# Side chains at the interface: a minibinder for adenosylmethionine decarboxylase

The starting design is a mostly helical, 84-residue minibinder that sits against a helix and a neighbouring strand of its target, adenosylmethionine decarboxylase. Every structure and outcome here is a prediction from a modelled interface, not a measurement.

Target sequence: MENNGESRSTSTSIKNNKENNFKASGEMKEAFGPHLTLDLSGCKRSTLTGMQTLYNLLDTLPGQIGMTKMTLPHVVEWLDKWADTPGYSGIVMLAESHIAIHTFPDSDYVFIDIFSCRHFDVDKAVNLFVKTFKPKNIVRNVVARGIDFPKPTHIVNNETVQVIQK

Starting design: SEQEDQVLILELLTAIDLADTKEERERILKETAKEIHDPELRRILDKISFERLYALYVKYEKQNNNVINAEEFIKYFKEEMRKQ

This is the structural model for those sequences.
Amino acid sequence: MENNGESRSTSTSIKNNKENNFKASGEMKEAFGPHLTLDLSGCKRSTLTGMQTLYNLLDTLPGQIGMTKMTLPHVVEWLDKWADTPGYSGIVMLAESHIAIHTFPDSDYVFIDIFSCRHFDVDKAVNLFVKTFKPKNIVRNVVARGIDFPKPTHIVNNETVQVIQK
Amino acid sequence: SEQEDQVLILELLTAIDLADTKEERERILKETAKEIHDPELRRILDKISFERLYALYVKYEKQNNNVINAEEFIKYFKEEMRKQ
């Protein structure tokens, strides 16, 4: 082994492996951006109630994962006819897209999604939600969106194939 | 309690990728082990490297269609470590 980077290399390799997985798949490297979906179940019920708690989460989390709010969070309380405990739906618009959260306290369940036109720290976001909601079960997916979205940096025969200006 | 251990394990698994250095990952692992109530699980966490834990986690997640159930992971983890 030419360099002795077991500790650093392993740490770097783990982080780089995730980034390389996105880049090496082609779909992730060529995609417009990731869409994280996260279903948390077996959550601690007290963390799923309270409009202010959800508002504060949506208000502070974007900055913690390197994203910029474009709006204040919007949180709506709702009570289904058969529910004993109100649920909450919240959303915040981001320069990069959005975060949406829906809580179902009677089921100890929360649905979360983050779509972004930029890479964001998915692992940090997931960890923060897990610390917040204290789930016992996680279903998580990252979907590459806009795989066929036109790319301005592709050059064929010294010509730009497509240029997208924002 | 068993329920507390389940929460701690999911927090551990999601935190390992967050840490940028081996030292921080080892610190998180050791701190989690101190809080674990199950003696077998605590002994495993005291001895395992974070690289081995991470490899088992990735294998488990891939085999389970991106679903991580804490109770089932702990059972899987114990069985895999018993093979050592």

The binder's first helix runs across the target from Lys136 and Lys134 to Asn127 and Asp123. Binder residues Asn66 to Ala70 lie along the target strand, making backbone hydrogen bonds with its Arg140, Ile138 and Lys136. The second and fourth helices meet target Ile14. Each trial makes one swap in the current lead, the best design so far, beginning with this one.

## Trial 1

Q: Binder Thr14, in the first helix, rests against target Asn127 and hydrogen-bonds to it. What happens with T14F?

A: The design ranks far worse, and the swap is dropped. No reliable pose emerges, but losing the hydroxyl and adding a large ring probably spoils a close polar fit.

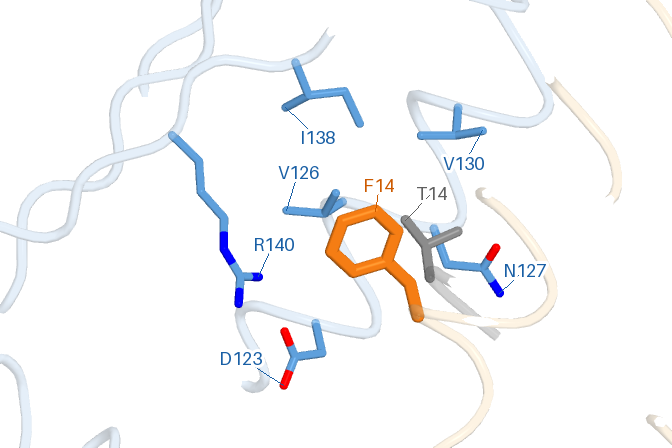
T14F, with the old side chain in gray, the new one in orange, and target residues including Val126, Asn127 and Val130 in blue. Throughout, dashed lines are the polar contacts of just the one model drawn; some don't hold up in repeat predictions, and the text doesn't count them.

## Trial 2

Q: Next door, binder Ala15 only grazes target Asn127. How does A15V fare?

A: The modelled interaction gets far weaker, so alanine stays. The variant cannot be placed with confidence. Perhaps extra, purely nonpolar bulk is a poor neighbour for the asparagine's polar amide.

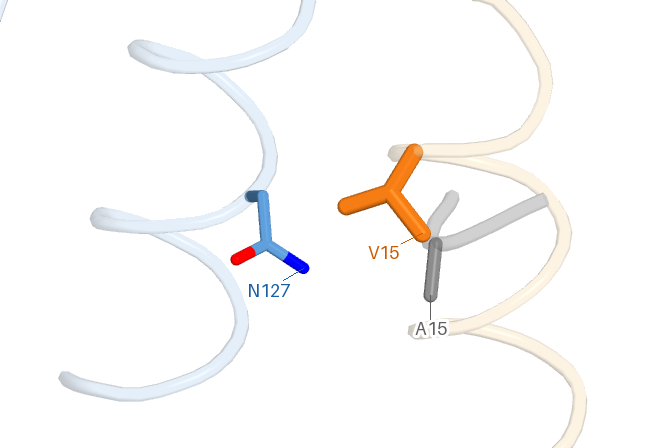
A15V beside target Asn127.

## Trial 3

Q: T14L replaces the binder threonine that hydrogen-bonds to target Asn127 with a branched hydrocarbon. Where does it rank?

A: Far worse than the current lead, which keeps Thr14. The pose is uncertain, though leucine is larger than threonine and has no group to supply that hydrogen bond, and either difference could matter.

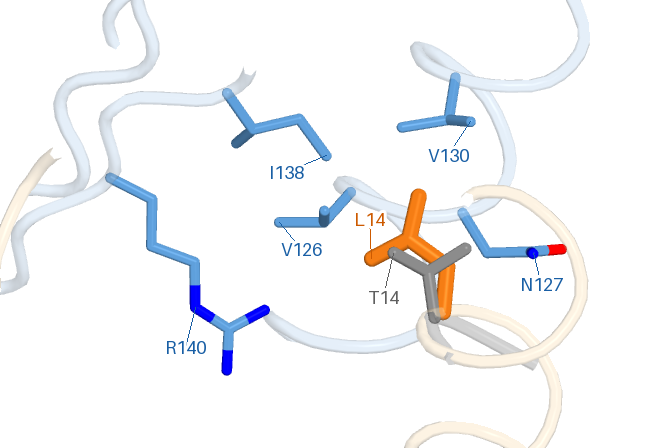
T14L laid onto the earlier design's pose, near target Val126, Asn127 and Val130.

## Trial 4

Q: Ile68, in the binder's short strand, pairs backbone to backbone with target Ile138. What does shortening it by one carbon, I68V, do?

A: The variant ranks far better and becomes the current lead. Val68 keeps the backbone hydrogen bond while the binder shifts, bringing its Leu10 against target Asn137 and its Leu18 against target Asp123. Valine suits a strand much as isoleucine does, and its smaller size may let the whole binder settle more favorably.

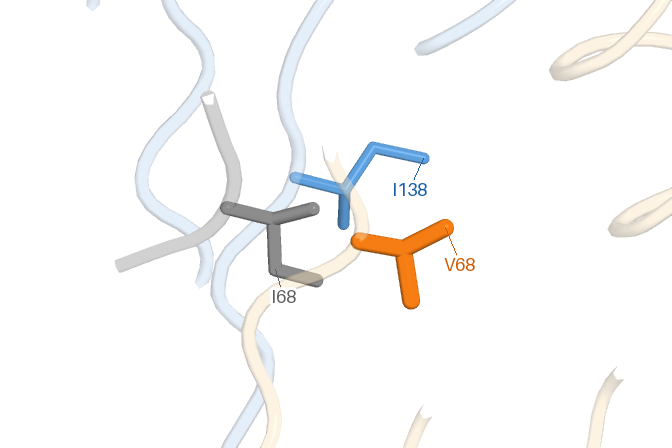
I68V next to target Ile138.

## Trial 5

Q: Binder Leu10, in the first helix, now lies against target Lys136, Asn137 and Ile138. What follows from L10A?

A: The modelled interaction becomes much weaker, and leucine is retained. There is no trustworthy pose to inspect, but a lone methyl group is probably too short to fill the space between the binder's helix and the target's strand.

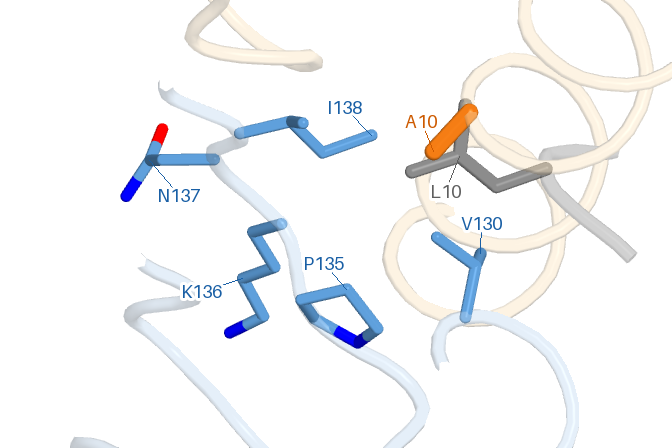
L10A with target residues including Lys136, Asn137 and Ile138.

## Trial 6

Q: Lys62, in the binder's fourth helix, makes only glancing contact with target Lys15. How does the charge reversal K62D turn out?

A: It ranks far worse and is set aside. In a shifted pose, Asp62 just brushes target Lys18, and binder Tyr54 gains contact with target Ile14. These contacts do not explain so large a loss.

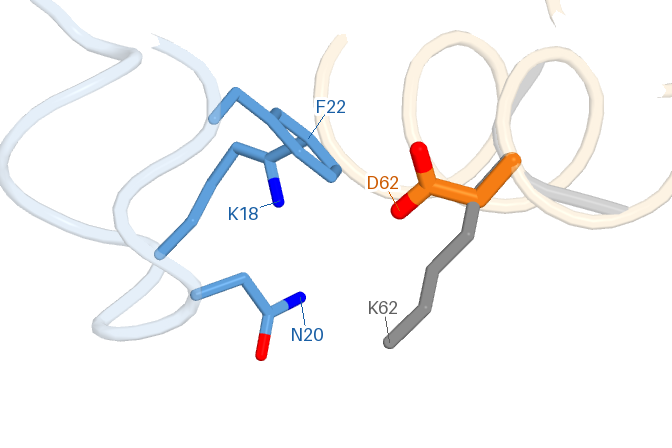
K62D, with the old binder laid onto the new pose, near target Lys18, Asn20 and Phe22.

## Trial 7

Q: Binder Asn66, in the loop leading into the strand, hydrogen-bonds to target Asn141. What is the effect of N66H?

A: A far weaker modelled interaction leaves the current lead unchanged. No dependable placement is found. Histidine can form hydrogen bonds too, but its bulkier ring may hold the polar atoms in positions that do not suit this partner.

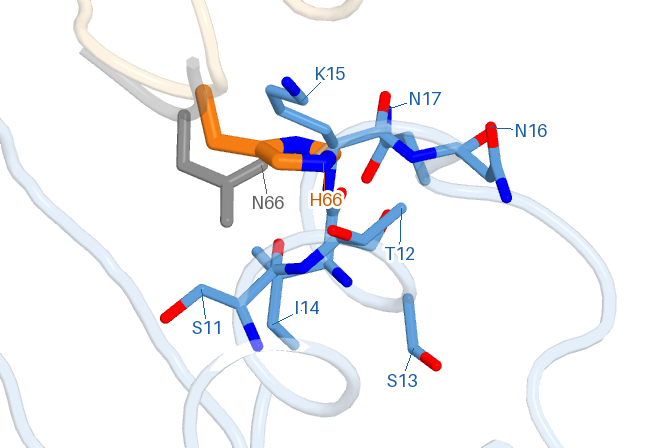
N66H laid onto the earlier design's pose, beside the target stretch from Ser11 to Asn17.

## Trial 8

Q: In the current lead, binder Thr14 contacts target Val126 and Asn127 and hydrogen-bonds to the latter. How does another polar residue compare, as in T14N?

A: It ranks far worse, so threonine remains. The binding geometry is unresolved, but polarity alone seems insufficient. Threonine offers a hydroxyl and a methyl close to the backbone, a combination that asparagine cannot reproduce.

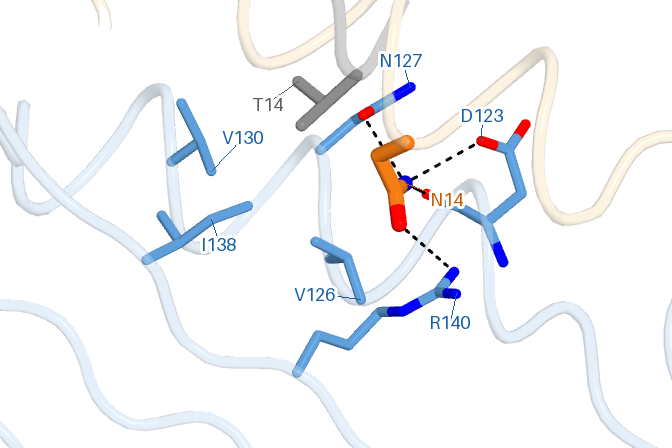
T14N among target residues including Asp123, Val126 and Asn127.

## Trial 9

Q: Binder Glu61, in the fourth helix, sits at the very edge of contact with target Arg140. What does E61V bring?

A: The modelled interaction weakens greatly, and the swap is discarded. The variant has no convincing pose. Such a light contact hardly explains this, although Glu61 forms a salt bridge with Arg140 in the starting design, so its charge may matter. Valine is also less suited to a helix.

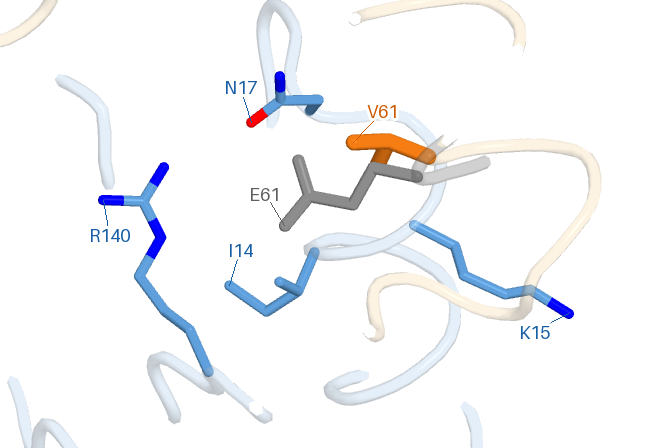
E61V laid onto the earlier design's pose, with target Ile14, Lys15, Asn17 and Arg140.

## Trial 10

Q: Binder Ala15 still scarcely reaches target Asn127. Where does A15T land?

A: It ranks about the same, and the current lead keeps alanine. The pose shifts, and Thr15 hydrogen-bonds to Asn127. Threonine is close to valine in shape, so its hydroxyl may offset the cost of a branched side chain here, though the two swaps are made in different leads. An added hydrogen bond need not be a net gain.

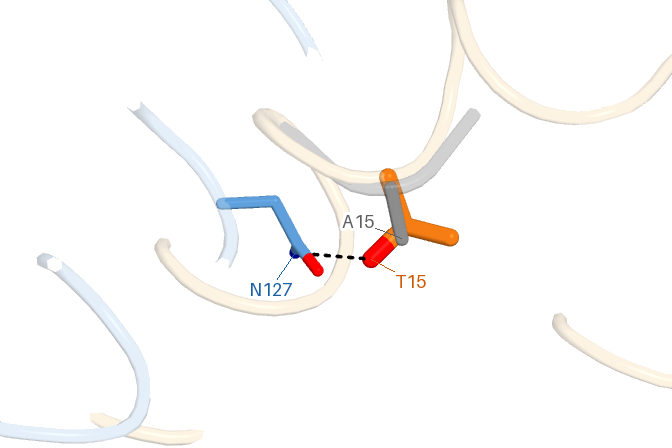
A15T beside target Asn127, with the old binder laid onto the new pose.

## Trial 11

Q: Binder Asp17, late in the first helix, lies near target Asp123, which is also negatively charged. What comes of D17A?

A: The modelled interaction gets stronger, making I68V/D17A the current lead. Ala17 rests against Asp123, and the pose shifts, taking binder Leu10 out of contact with target Asn137. Relief of charge repulsion is the likely benefit, perhaps helped by alanine's preference for helices.

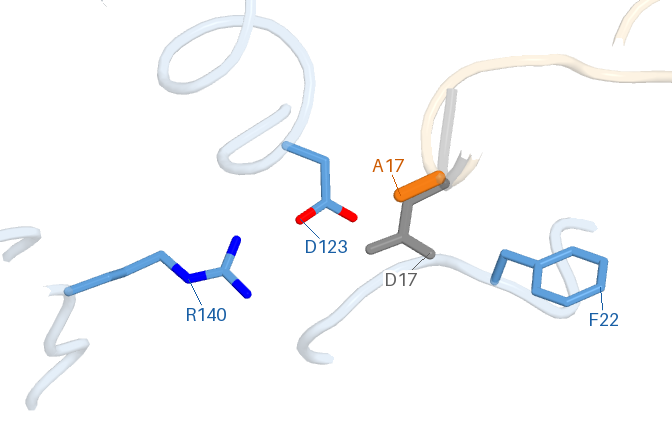
D17A with target Phe22, Asp123 and Arg140.

## Trial 12

Q: Binder Thr14 continues to touch and hydrogen-bond to target Asn127. How does the long, flexible side chain of T14M do?

A: The design ranks worse and is not carried forward. Met14 lies against target Val126, Asn127 and Val130, and binder Glu61 gains contact with target Arg140, but the hydrogen bond to Asn127 is gone. Flexibility may let methionine fit, yet its broader contact apparently cannot replace threonine's compact polar one.

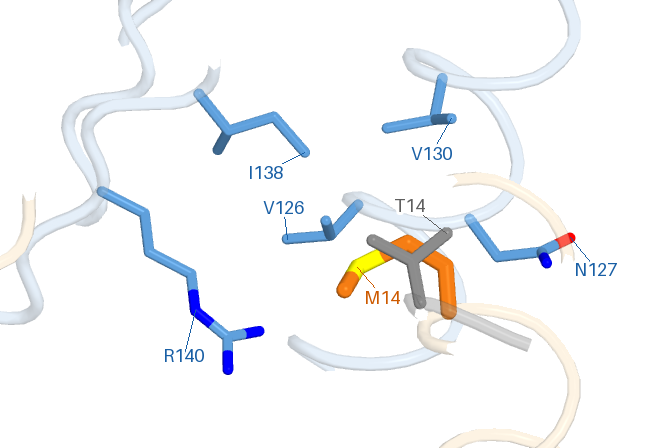
T14M near target Val126, Asn127, Val130, Ile138 and Arg140.

## Trial 13

Q: Glu11, in the binder's first helix, forms a salt bridge with target Lys134, leans on Lys131 and makes a backbone hydrogen bond with Asn127. What happens with E11K?

A: The ranking is far worse, and glutamate stays. No pose can be assigned confidently. Putting a positive charge beside these target lysines probably turns attraction into repulsion.

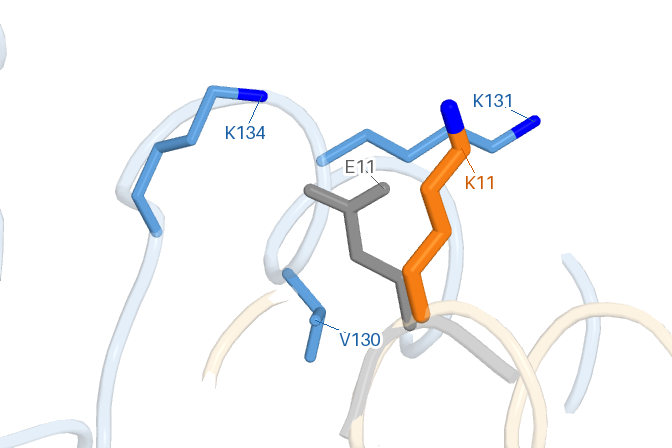
E11K laid onto the earlier design's pose, near target Val130, Lys131 and Lys134.

## Trial 14

Q: Binder Gln6, early in the first helix, rests on target Lys136. What does Q6S change?

A: It makes the modelled interaction far weaker, so the current lead stands. Ser6 has no consistent contact with the target, and neighbouring binder Val7 also loses touch with Lys136. Serine seems too short to cover the lysine, and it may make this end of the helix less stable.

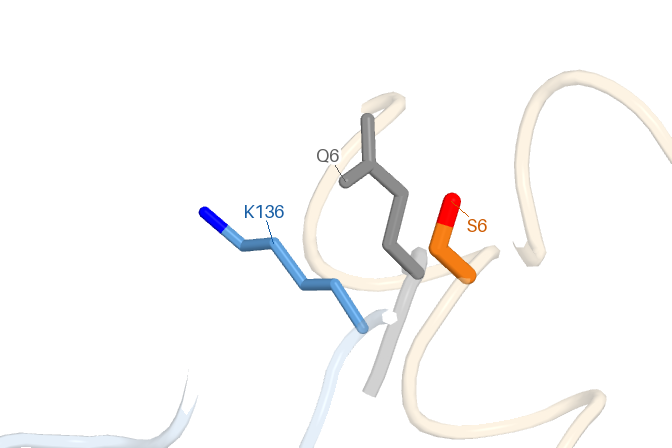
Q6S beside target Lys136.

## Trial 15

Q: Binder Leu18, at the end of the first helix, contacts target Asp123, Lys124 and Asn127. How does L18A compare?

A: It ranks far better and becomes the current lead. Ala18 keeps those neighbours and adds a backbone hydrogen bond with target Lys23. Binder Asp20 gains a salt bridge to the same lysine, though it also approaches the like-charged target Asp121, and binder Glu51 meets target Phe22. A small side chain probably suits this polar patch and leaves room for Lys23 to come in.

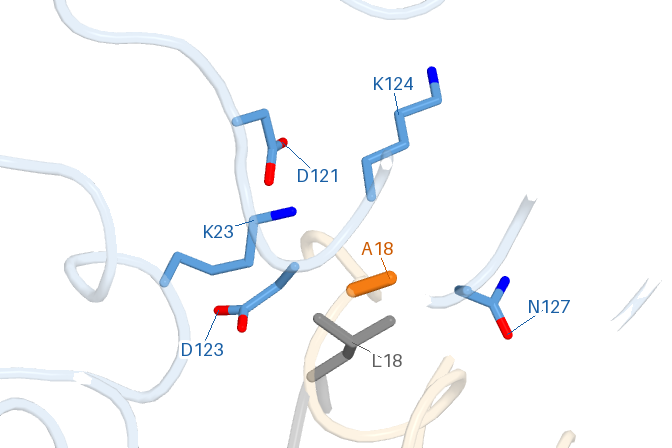
L18A with target Lys23, Asp121, Asp123, Lys124 and Asn127.

## What this target wants from a binder

The best design of the series is I68V/D17A/L18A, which ranks far better than the start and has a confidently predicted interface.

Final design: SEQEDQVLILELLTAIAAADTKEERERILKETAKEIHDPELRRILDKISFERLYALYVKYEKQNNNVVNAEEFIKYFKEEMRKQ

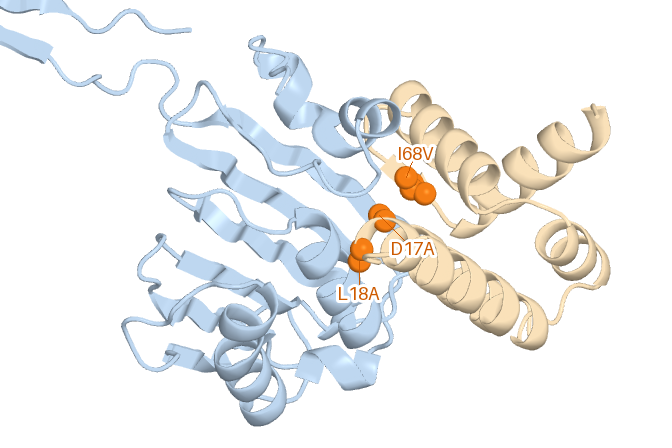
The whole final complex, with the target in pale blue, the binder in pale orange and the side chains that differ from the start as orange spheres.

The predictions favor a first helix closely matched to the target surface. Binder Gln6 supplies the length to reach target Lys136, Leu10 gives hydrophobic bulk against the target strand, Glu11 offers a negative charge to target Lys134, and Thr14 presents a hydroxyl on a compact side chain to target Asn127. At binder positions 17 and 18, facing target Asp123, alanine is favored.

Along the target strand, the predictions favor backbone pairing, with valine over isoleucine at binder position 68. Binder Asn66 pairs with target Asn141, and binder Glu61 forms a salt bridge with target Arg140 in the final model. Lysine is preferred to aspartate at binder position 62, for reasons the contacts leave unclear.

The same predictions argue against placing like charges opposite target Asp123 or Lys134, shortening binder Gln6 or Leu10, putting valine at binder position 15 or 61, and exchanging binder Thr14 or Asn66 for the larger residues tried.